# An antibody Fv against archaeal signal recognition particle 19 kDa protein

A leucine on a helix of the archaeal signal recognition particle 19 kDa protein marked the centre of this site, a small hydrophobic patch ringed by acidic and basic side chains. Both chains of the starting antibody Fv reached in to touch it.

Target sequence: MKDYEHHIIWLDYFNKNLSKGKGRRINKSKAVFDPSMDELVEAARLAGYEPKDVNDNARYPRRSYTRSGYIMVEKKEGINKSTVLNRIAEALLQIRSRRGK

Starting Fv: VH: EVQLVQSGAEVKKPGASVKVSCKASGYNFKSSAIHWVRQAPGQGLEWIGGIYLFLDLTVYRRKFQGRVTMTADTSTSTVYMELSSLRSEDTAVYYCARLDTGPSFGVWGQGTLVTVSS VL: DVQVTQSPSSLSASVGDRVTITCRSSQSLNDGNNFSFLSWYLHKPGKAPQLLIYEVSTRASGVPDRFSGSGSGTDFTLTISSLQPEDFATYYCMQLNIFLATFGQGTKVEIK

Backbone model:
């Protein structure tokens, strides 16, 4: 029941090393190489989504031998999951840009 | 209860440096960023920069790049802002603020008056 | 660089008046490659700033319902539906673009 109130946001959604068949959910040009759970958590906050139920030890179904974490964020009225993913992806890019400097 | 408590007022001469502290309590210190904002007499609020402990990142407004350094001591849950090469126009009340939901600045320190007099 | 400009710079009003303050951003609050978050603050001399509204229109905890925020794109408004004695202060909008914050120049609301 409570899962109807949240989006599950997998770390792999943003991983540039993955094809969409292997778990990436955003455009490759907006993805980052091997993102960390710390980066995902902060990117979500910067994009306006408070992470809940952080899990950094789960295995993403499409690559069961590789660890992939997820976070849960509350759904906001009128905002679909694709919009949430694109906002988090932009924040991840900005985090990486500043760490690279 | 989340609180930010700042160090006391400072009087400095031009060319000196000042280091203002901001002690955080009531939350997981590493989990949130602390930003610094100042107000000079008769002026509006001016953002200086922020420190993101979780990411080991600092971000400064371009105007202050090269004169400001933000650091933290996790053992005391304290953030510091040091401003060097002080000028009279750096006279201001300096506030620390926690980055909260929104994102926005939801929790503020009480302010620290820094006076730079020639 | 994102800039925000408030209007008016100051105003005089009486208790009970409806007060409207605008904030214009140099860049849209667009989704896509560049997005930002708008919030409103109240500031009185000798006190720390106080968050009133975040995410354009969401009141912070404990903020009376006479305060409301609205807007989209580049144009945003703070409205005080019935001004109270404690509302005479300077008001600021702030735009936060991921890491970078920019305050408007402020709007001083003075007693008539």
């Amino acid at each position: 029941m409570k899962d109807y109130e949240h989006h599950i946001i997998w770390l792999d959604y943003f991983n540039k090393n993955l094809s969409k068949g292997k778990g990436r959910r955003i455009n490759k040009s907006k993805a980052v190489f091997d993102p960390s759970m710390d980066e995902l958590v902060e990117a979500a906050r910067l994009a306006g989504y408070e992470p809940k139920d952080v899990n950094d030890n789960a295995r993403y179904p499409r690559r069961s031998y590789t660890r992939s974490g997820y976070i849960m964020v509350e759904k906001k009225e009128g905002i679909n999951k694709s919009t949430v993913l694109n906002r988090i992806a932009e924040a991840l890019l900005q985090i990486r840009s500043r760490r690279g400097k | 209860e989340v609180q930010l408590v700042q160090s006391g007022a400072e009087v400095k001469k031009p060319g000196a440096s000042v280091k203002v502290s901001c002690k955080a309590s009531g939350y997981n210190f590493k989990s949130s960023a602390i930003h610094w904002v100042r107000q000079a007499p008769g002026q509006g609020l001016e953002w200086i920069g922020g420190i993101y402990l979780f990411l080991d990142l600092t971000v400064y407004r371009r105007k202050f790049q090269g004169r400001v350094t933000m650091t933290a001591d996790t053992s005391t849950s304290t953030v510091y802002m040091e401003l060097s090469s002080l000028r009279s126009e750096d006279t201001a009340v300096y506030y620390c603020a926690r980055l909260d939901t929104g994102p926005s600045f939801g929790v503020w320190g009480q302010g620290t008056l820094v006076t730079v007099s020639s | 660089d994102v800039q925000v400009t408030q209007s008016p710079s100051s105003l005089s009003a009486s208790v009970g008046d409806r007060v409207t303050i605008t904030c214009r951003s140099s860049q849209s609050l667009n989704d896509g490659n560049n997005f930002s978050f708008l919030s409103w603050y109240l500031h009185k001399p000798g006190k720390a700033p106080q968050l009133l509204i975040y995410e354009v229109s969401t009141r912070a905890s404990g903020v009376p319902d006479r305060f409301s925020g609205s807007g989209s794109g580049t144009d945003f408004t703070l409205t005080i539906s019935s001004l109270q004695p404690e509302d005479f202060a300077t008001y600021y909008c702030m735009q936060l673009n991921i890491f970078l914050a920019t305050f408007g120049q402020g709007t001083k609301v003075e007693i008539k």

All structures and effects on binding came from a prediction model, so they are plausible estimates rather than measurements. Numbering is sequential along each chain; antibody residues carry VH or VL, and unprefixed residues belong to the target.

That leucine, L46, initially met VH Y52, VL I98 and VL F99. CDR-H2 stretched from acidic D38 and E42 to basic R98 and R99, while CDR-L1 covered A47, G48, R87 and E90. Each variant was made from the current lead, at first the starting Fv, and compared with it.

## 1. VH L57D and VL F99E

Combining VH L57D with VL F99E came out far behind in the prediction. VH L57 had rested against R98 and R99, and VL F99 against L46, Q94, I95 and R98. The variant could not be placed reliably. Although acids might complement the arginines, burying one beside L46 and I95 would probably be costly.

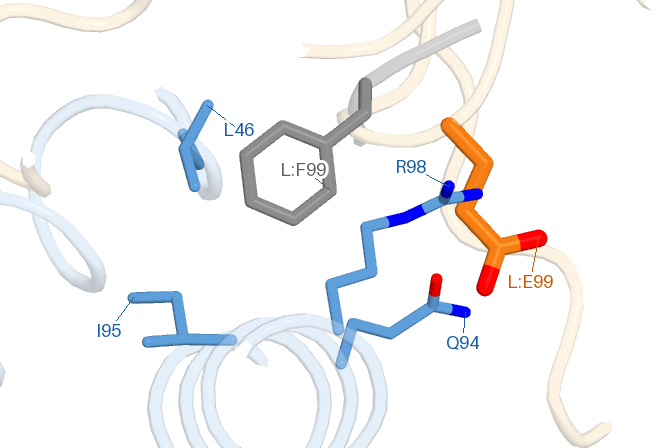
VL F99E, laid onto the earlier pose, with the old side chain gray, the new one orange, and target L46, Q94, I95 and R98 blue. Throughout, dashed lines are the polar contacts of just the one model drawn; the text follows the consensus of the predictions, so the two can differ.

## 2. VH L55R and VL F37W

VH L55R with VL F37W was predicted to destabilize the complex severely. VH L55 had fitted against E42 and I95, with a backbone hydrogen bond to R99, and VL F37 had covered A47 and G48. No dependable pose emerged, so crowding by the larger side chains is only a possibility.

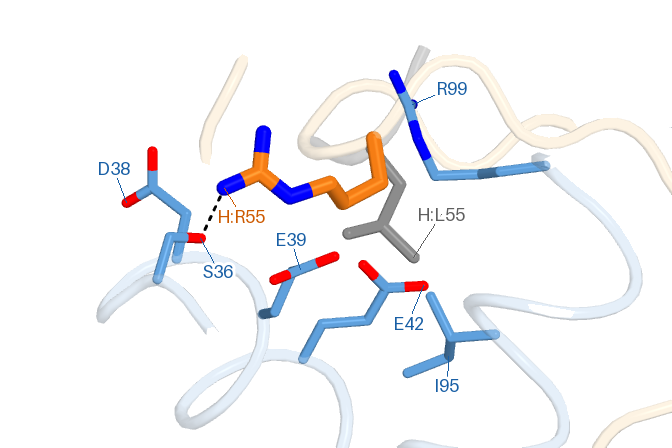
VH L55R among target D38, E39, E42, I95 and R99.

## 3. VL G32S and VL F99I

The variant carrying VL G32S and VL F99I was inferior by the score. VL position 32 made no consistent contact before or after. In a shifted pose, VL I99 retained L46 and R98 but lacked the ring's contacts with Q94 and I95. VL F35 also left A47, while VL F37 gained R87.

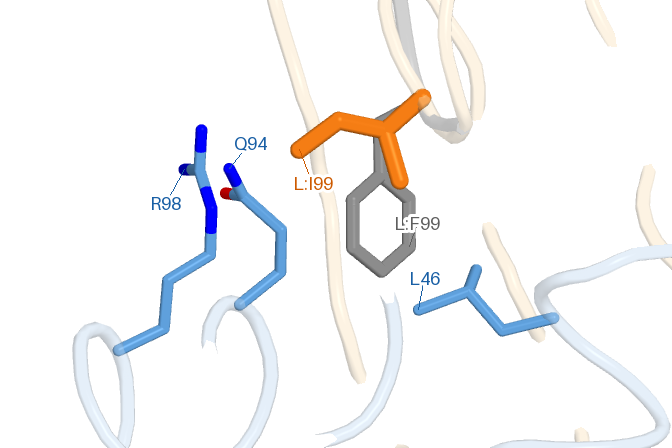
VL F99I beside target L46, Q94 and R98, with the old binder laid onto the new pose.

## 4. VH L57Y and VL I98V

Together, VH L57Y and VL I98V were predicted to be very harmful. The tyrosine held R98 but not R99, and the valine, one carbon shorter than isoleucine, kept Q94 but lost L46 and A91. The pose moved, and VH V59 parted from R98. Thinner coverage of the hydrophobic centre plausibly contributed.

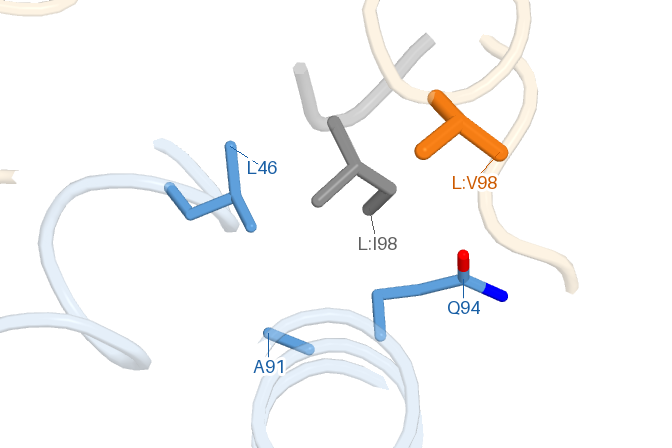
VL I98V near target L46, A91 and Q94.

## 5. VH Y52I and VL N33K

VH Y52I plus VL N33K was far inferior by the score. The isoleucine only grazed L46, where the tyrosine had packed, and the lysine gave up faint contacts with K30 and E90. Yet VH F54 gained L46 and VL F37 gained R87, so the contacts hardly explain so large a drop.

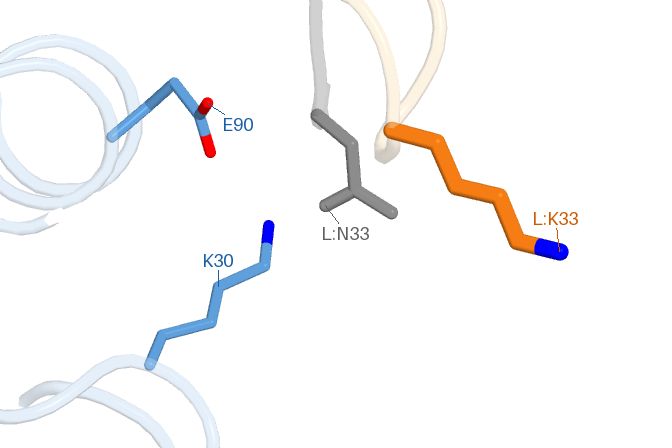
VL N33K with target K30 and E90.

## 6. VH F54Y, VL D31Y and VL I98N

The prediction put VH F54Y, VL D31Y and VL I98N together far behind. VH F54 had lain against D38, V41 and E42, and VL I98 against L46, A91 and Q94; VL D31 had no regular partner. The new pose was uncertain, although a polar amide seems poorly suited to the patch around L46.

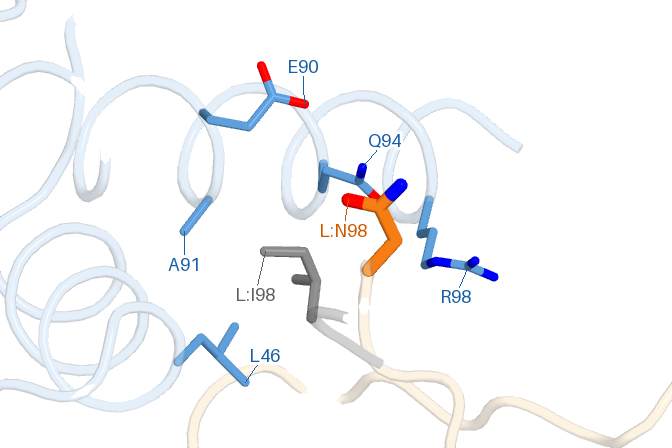
VL I98N, laid onto the earlier pose, near target L46, A91 and Q94.

## 7. VH F54E, VH L57D and VL F35I

VH F54E, VH L57D and VL F35I were jointly predicted to destabilize the complex. VH D57 formed a salt bridge with R98, and VL I35 added A91 to the ring's former contacts. However, VH E54 replaced aromatic packing with a negative charge near D38, which may have outweighed those gains.

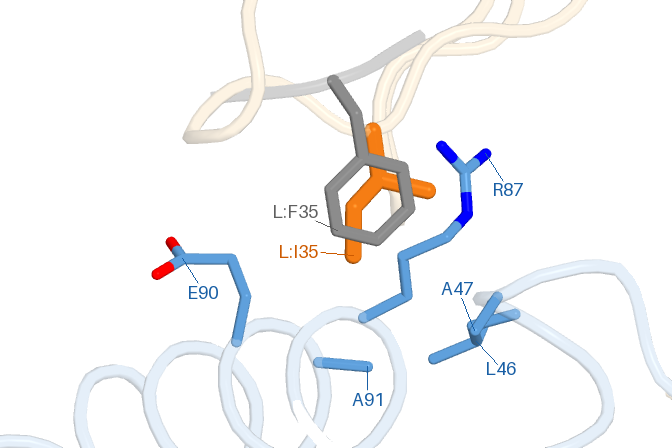
VL F35I against target A47, R87, E90 and A91.

## 8. VL G32Q and VL L96F

Combining VL G32Q with VL L96F came out ahead in the prediction, and this variant became the current lead. Neither position had engaged the target consistently. Now VL Q32 made a backbone hydrogen bond to R87, and VL F96 reached L46 as VH Y52 withdrew from it. Either new contact could have helped.

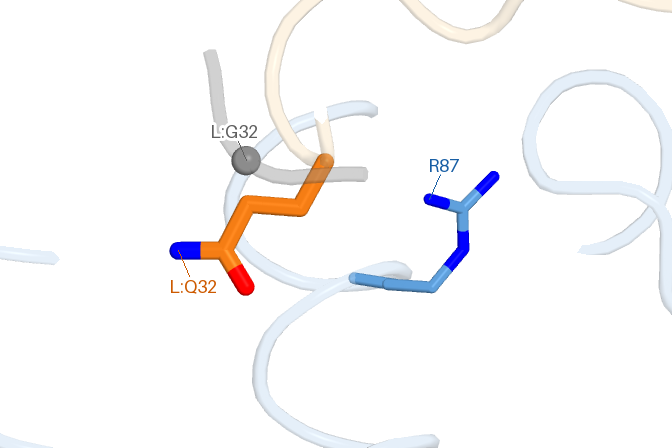
VL G32Q beside target R87, with the old binder laid onto the new pose.

## 9. VH S31D and VH L55N

VH S31D with VH L55N was predicted to be strongly harmful. VH position 31 kept its backbone hydrogen bond to R45. VH L55 had packed against E39, E42 and I95 and bonded to R99, whereas the asparagine merely brushed R99. Losing that nonpolar bridge between the helices seems the likelier cause.

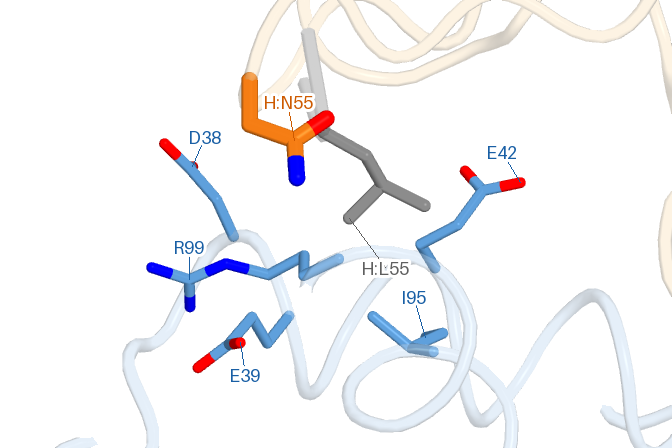
VH L55N near target E39, E42, I95 and R99.

## 10. VH L55F and VL L100I

By the score, VH L55F plus VL L100I was inferior. The phenylalanine retained E39, E42 and I95 and leaned on R99, but the backbone hydrogen bond there disappeared. VL position 100 only skimmed R98 either way. Shape may therefore have mattered at VH position 55, beyond hydrophobicity.

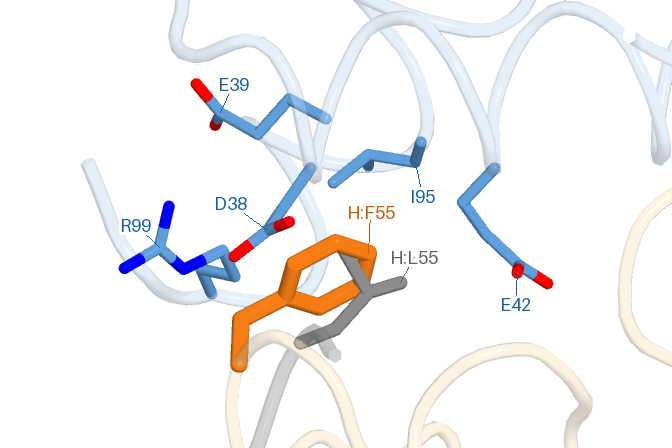
VH L55F against target E39, E42, I95 and R99.

## 11. VH F54L and VL E55L

VH F54L and VL E55L together were predicted to stabilize the complex, and both entered the current lead. VH L54 covered D38 and V41 as the ring had. VL L55 gave up the salt bridge to K76, and VL Q32 lost its bond to R87. These contacts do not account for the gain, but suggest that both polar links were dispensable.

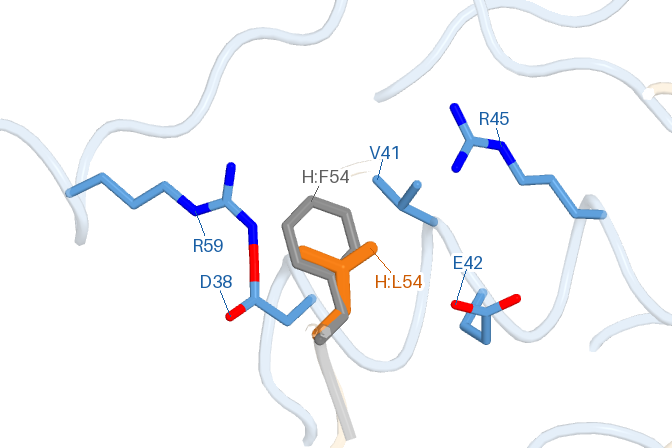
VH F54L with target D38, V41, E42 and R45.

## 12. VH Y52R and VL F35Y

With VH Y52R and VL F35Y, the Fv fell far behind in the prediction. The arginine turned packing against E42 into a salt bridge and also reached L46. But VL Y35 kept only R87, losing A47, E90 and A91, and VH L55 lost its bond to R99. The added hydroxyl perhaps fitted badly against the target's alanines.

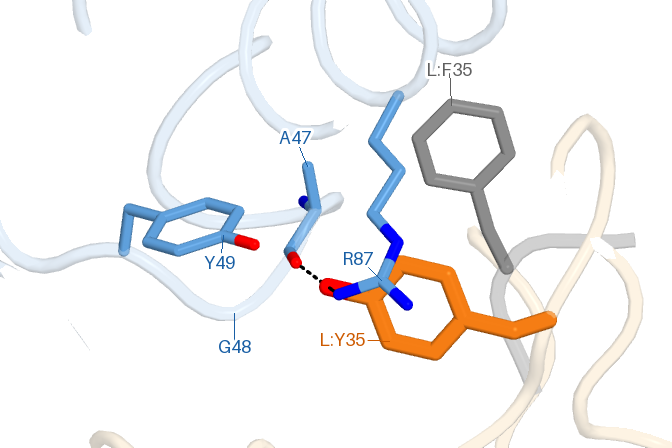
VL F35Y near target A47, G48, Y49 and R87, with the old binder laid onto the new pose.

## 13. VH L54D and VH L55F

The adjacent substitutions VH L54D and VH L55F were predicted to destabilize the complex greatly. The leucines had covered D38, E39, V41, E42 and I95, and their replacements gave no trustworthy pose. Aspartate would probably be repelled by this acidic stretch, and the phenylalanine had already featured in an inferior variant.

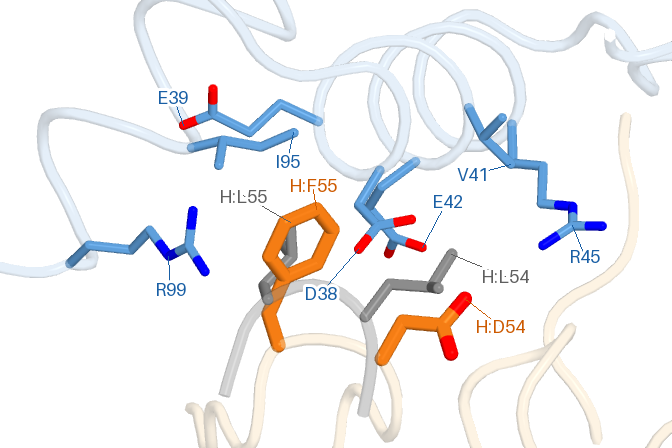
VH L54D and VH L55F with target D38, E39, V41, E42 and I95.

## 14. VH A33R, VH P103G and VL L55E

The variant with VH A33R, VH P103G and the reversion VL L55E was superior by the score and became the current lead. Where VH A33 had made no lasting contact, the arginine formed a salt bridge with E42 and lay against R45 despite their like charges. VH G103 dropped the proline's faint contacts, and nearby VH T101 gained R45, possibly through a more flexible CDR-H3. VL E55 scarcely reached K76, and VL F96 left L46. The arginine is an attractive explanation, but was never tested alone.

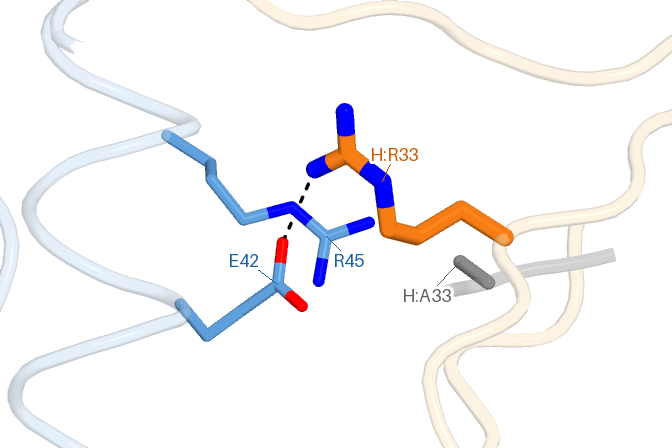
VH A33R beside target E42 and R45.

## 15. VH L54N, VL F35I and VL F99R

As a set, VH L54N, VL F35I and VL F99R were predicted to be very harmful. The old side chains had covered much of both helices, including V41, L46, A91 and I95, and no convincing pose remained. An arginine at VL position 99 would presumably face both nonpolar surface and repulsion from R98.

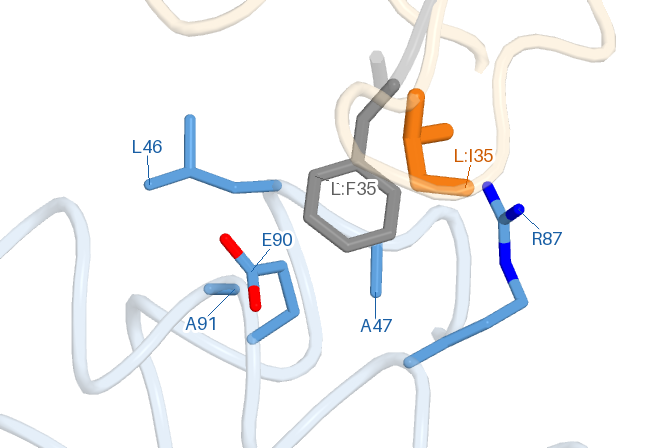
VL F35I, laid onto the earlier pose, near target R87, E90 and A91.

## 16. VH Y52F and VL F99A

VH Y52F with VL F99A was predicted to be essentially harmless but no improvement, so the current lead stayed. The alanine kept only R98, giving up L46, Q94 and I95. Meanwhile VH F52 settled against E42 and L46, which the tyrosine had only grazed, and VL F35 and VL F96 also closed on L46. Those rings may have compensated for the missing one.

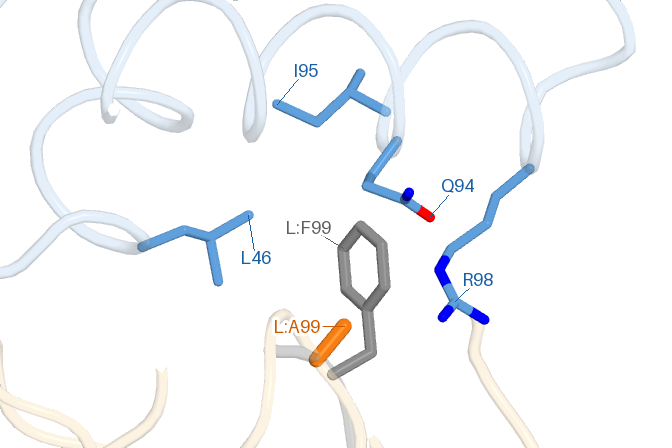
VL F99A with target L46, Q94, I95 and R98.

## 17. VH L54Y and VH T101A

Pairing VH L54Y with VH T101A came out behind in the prediction. The tyrosine preserved contact with D38 and V41. The alanine still touched R45 and E50, but lost G48, Y49 and the threonine's hydrogen bond to E50, the more obvious candidate for the decline.

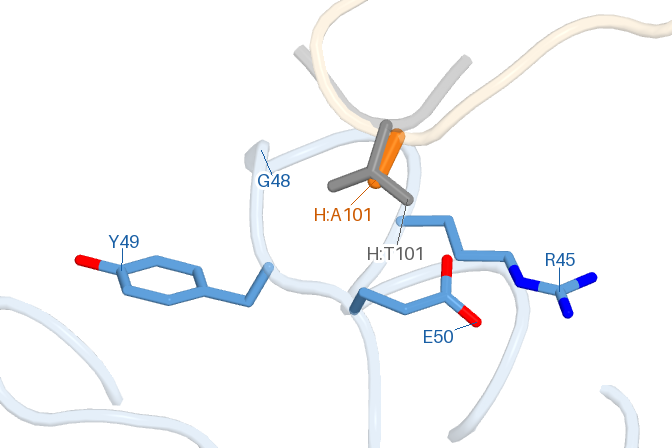
VH T101A beside target R45, G48, Y49 and E50.

## The final design and what the target wants

Variant 14 was the best overall, far ahead of the starting Fv in the prediction and with a confidently modelled interface. It carried VH A33R, VH F54L, VH P103G, VL G32Q and VL L96F.

Final Fv: VH: EVQLVQSGAEVKKPGASVKVSCKASGYNFKSSRIHWVRQAPGQGLEWIGGIYLLLDLTVYRRKFQGRVTMTADTSTSTVYMELSSLRSEDTAVYYCARLDTGGSFGVWGQGTLVTVSS VL: DVQVTQSPSSLSASVGDRVTITCRSSQSLNDQNNFSFLSWYLHKPGKAPQLLIYEVSTRASGVPDRFSGSGSGTDFTLTISSLQPEDFATYYCMQFNIFLATFGQGTKVEIK

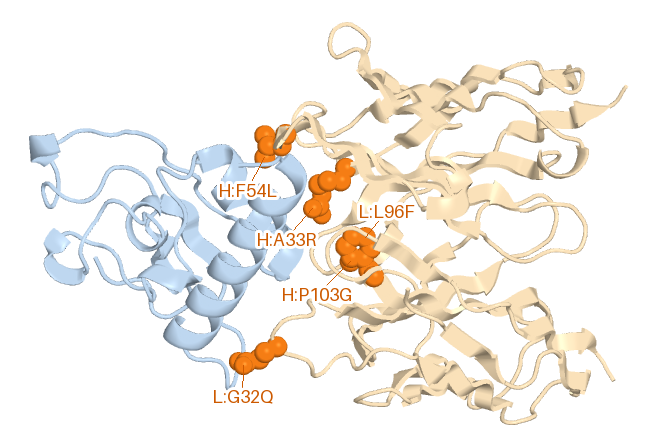
The whole final complex, with the target pale blue, the binder pale orange, and side chains that differ from the start as orange spheres.

Since substitutions always came in groups, preferences at single positions are inferences. The predictions favored nonpolar coverage of the helices: leucines at VH 54 and VH 55 against V41, I95 and the neighbouring acids, isoleucine at VL 98 on L46, and phenylalanine at VL 35 against R87, E90 and A91. VL F99 spanned the centre, though alanine was tolerated when other rings covered L46. VH L57 and VH V59 rested against R98.

Around that core, the predictions favored arginine at VH 33 facing E42 and threonine at VH 101 bonding to E50, with a backbone hydrogen bond from VH S31 to R45. They disfavored variants with charged or amide side chains at VH 54, VH 55, VL 98 or VL 99, phenylalanine at VH 55, or tyrosine at VH 54 or VL 35. New salt bridges did not rescue variants that gave up packing at VH 54 or VL 35.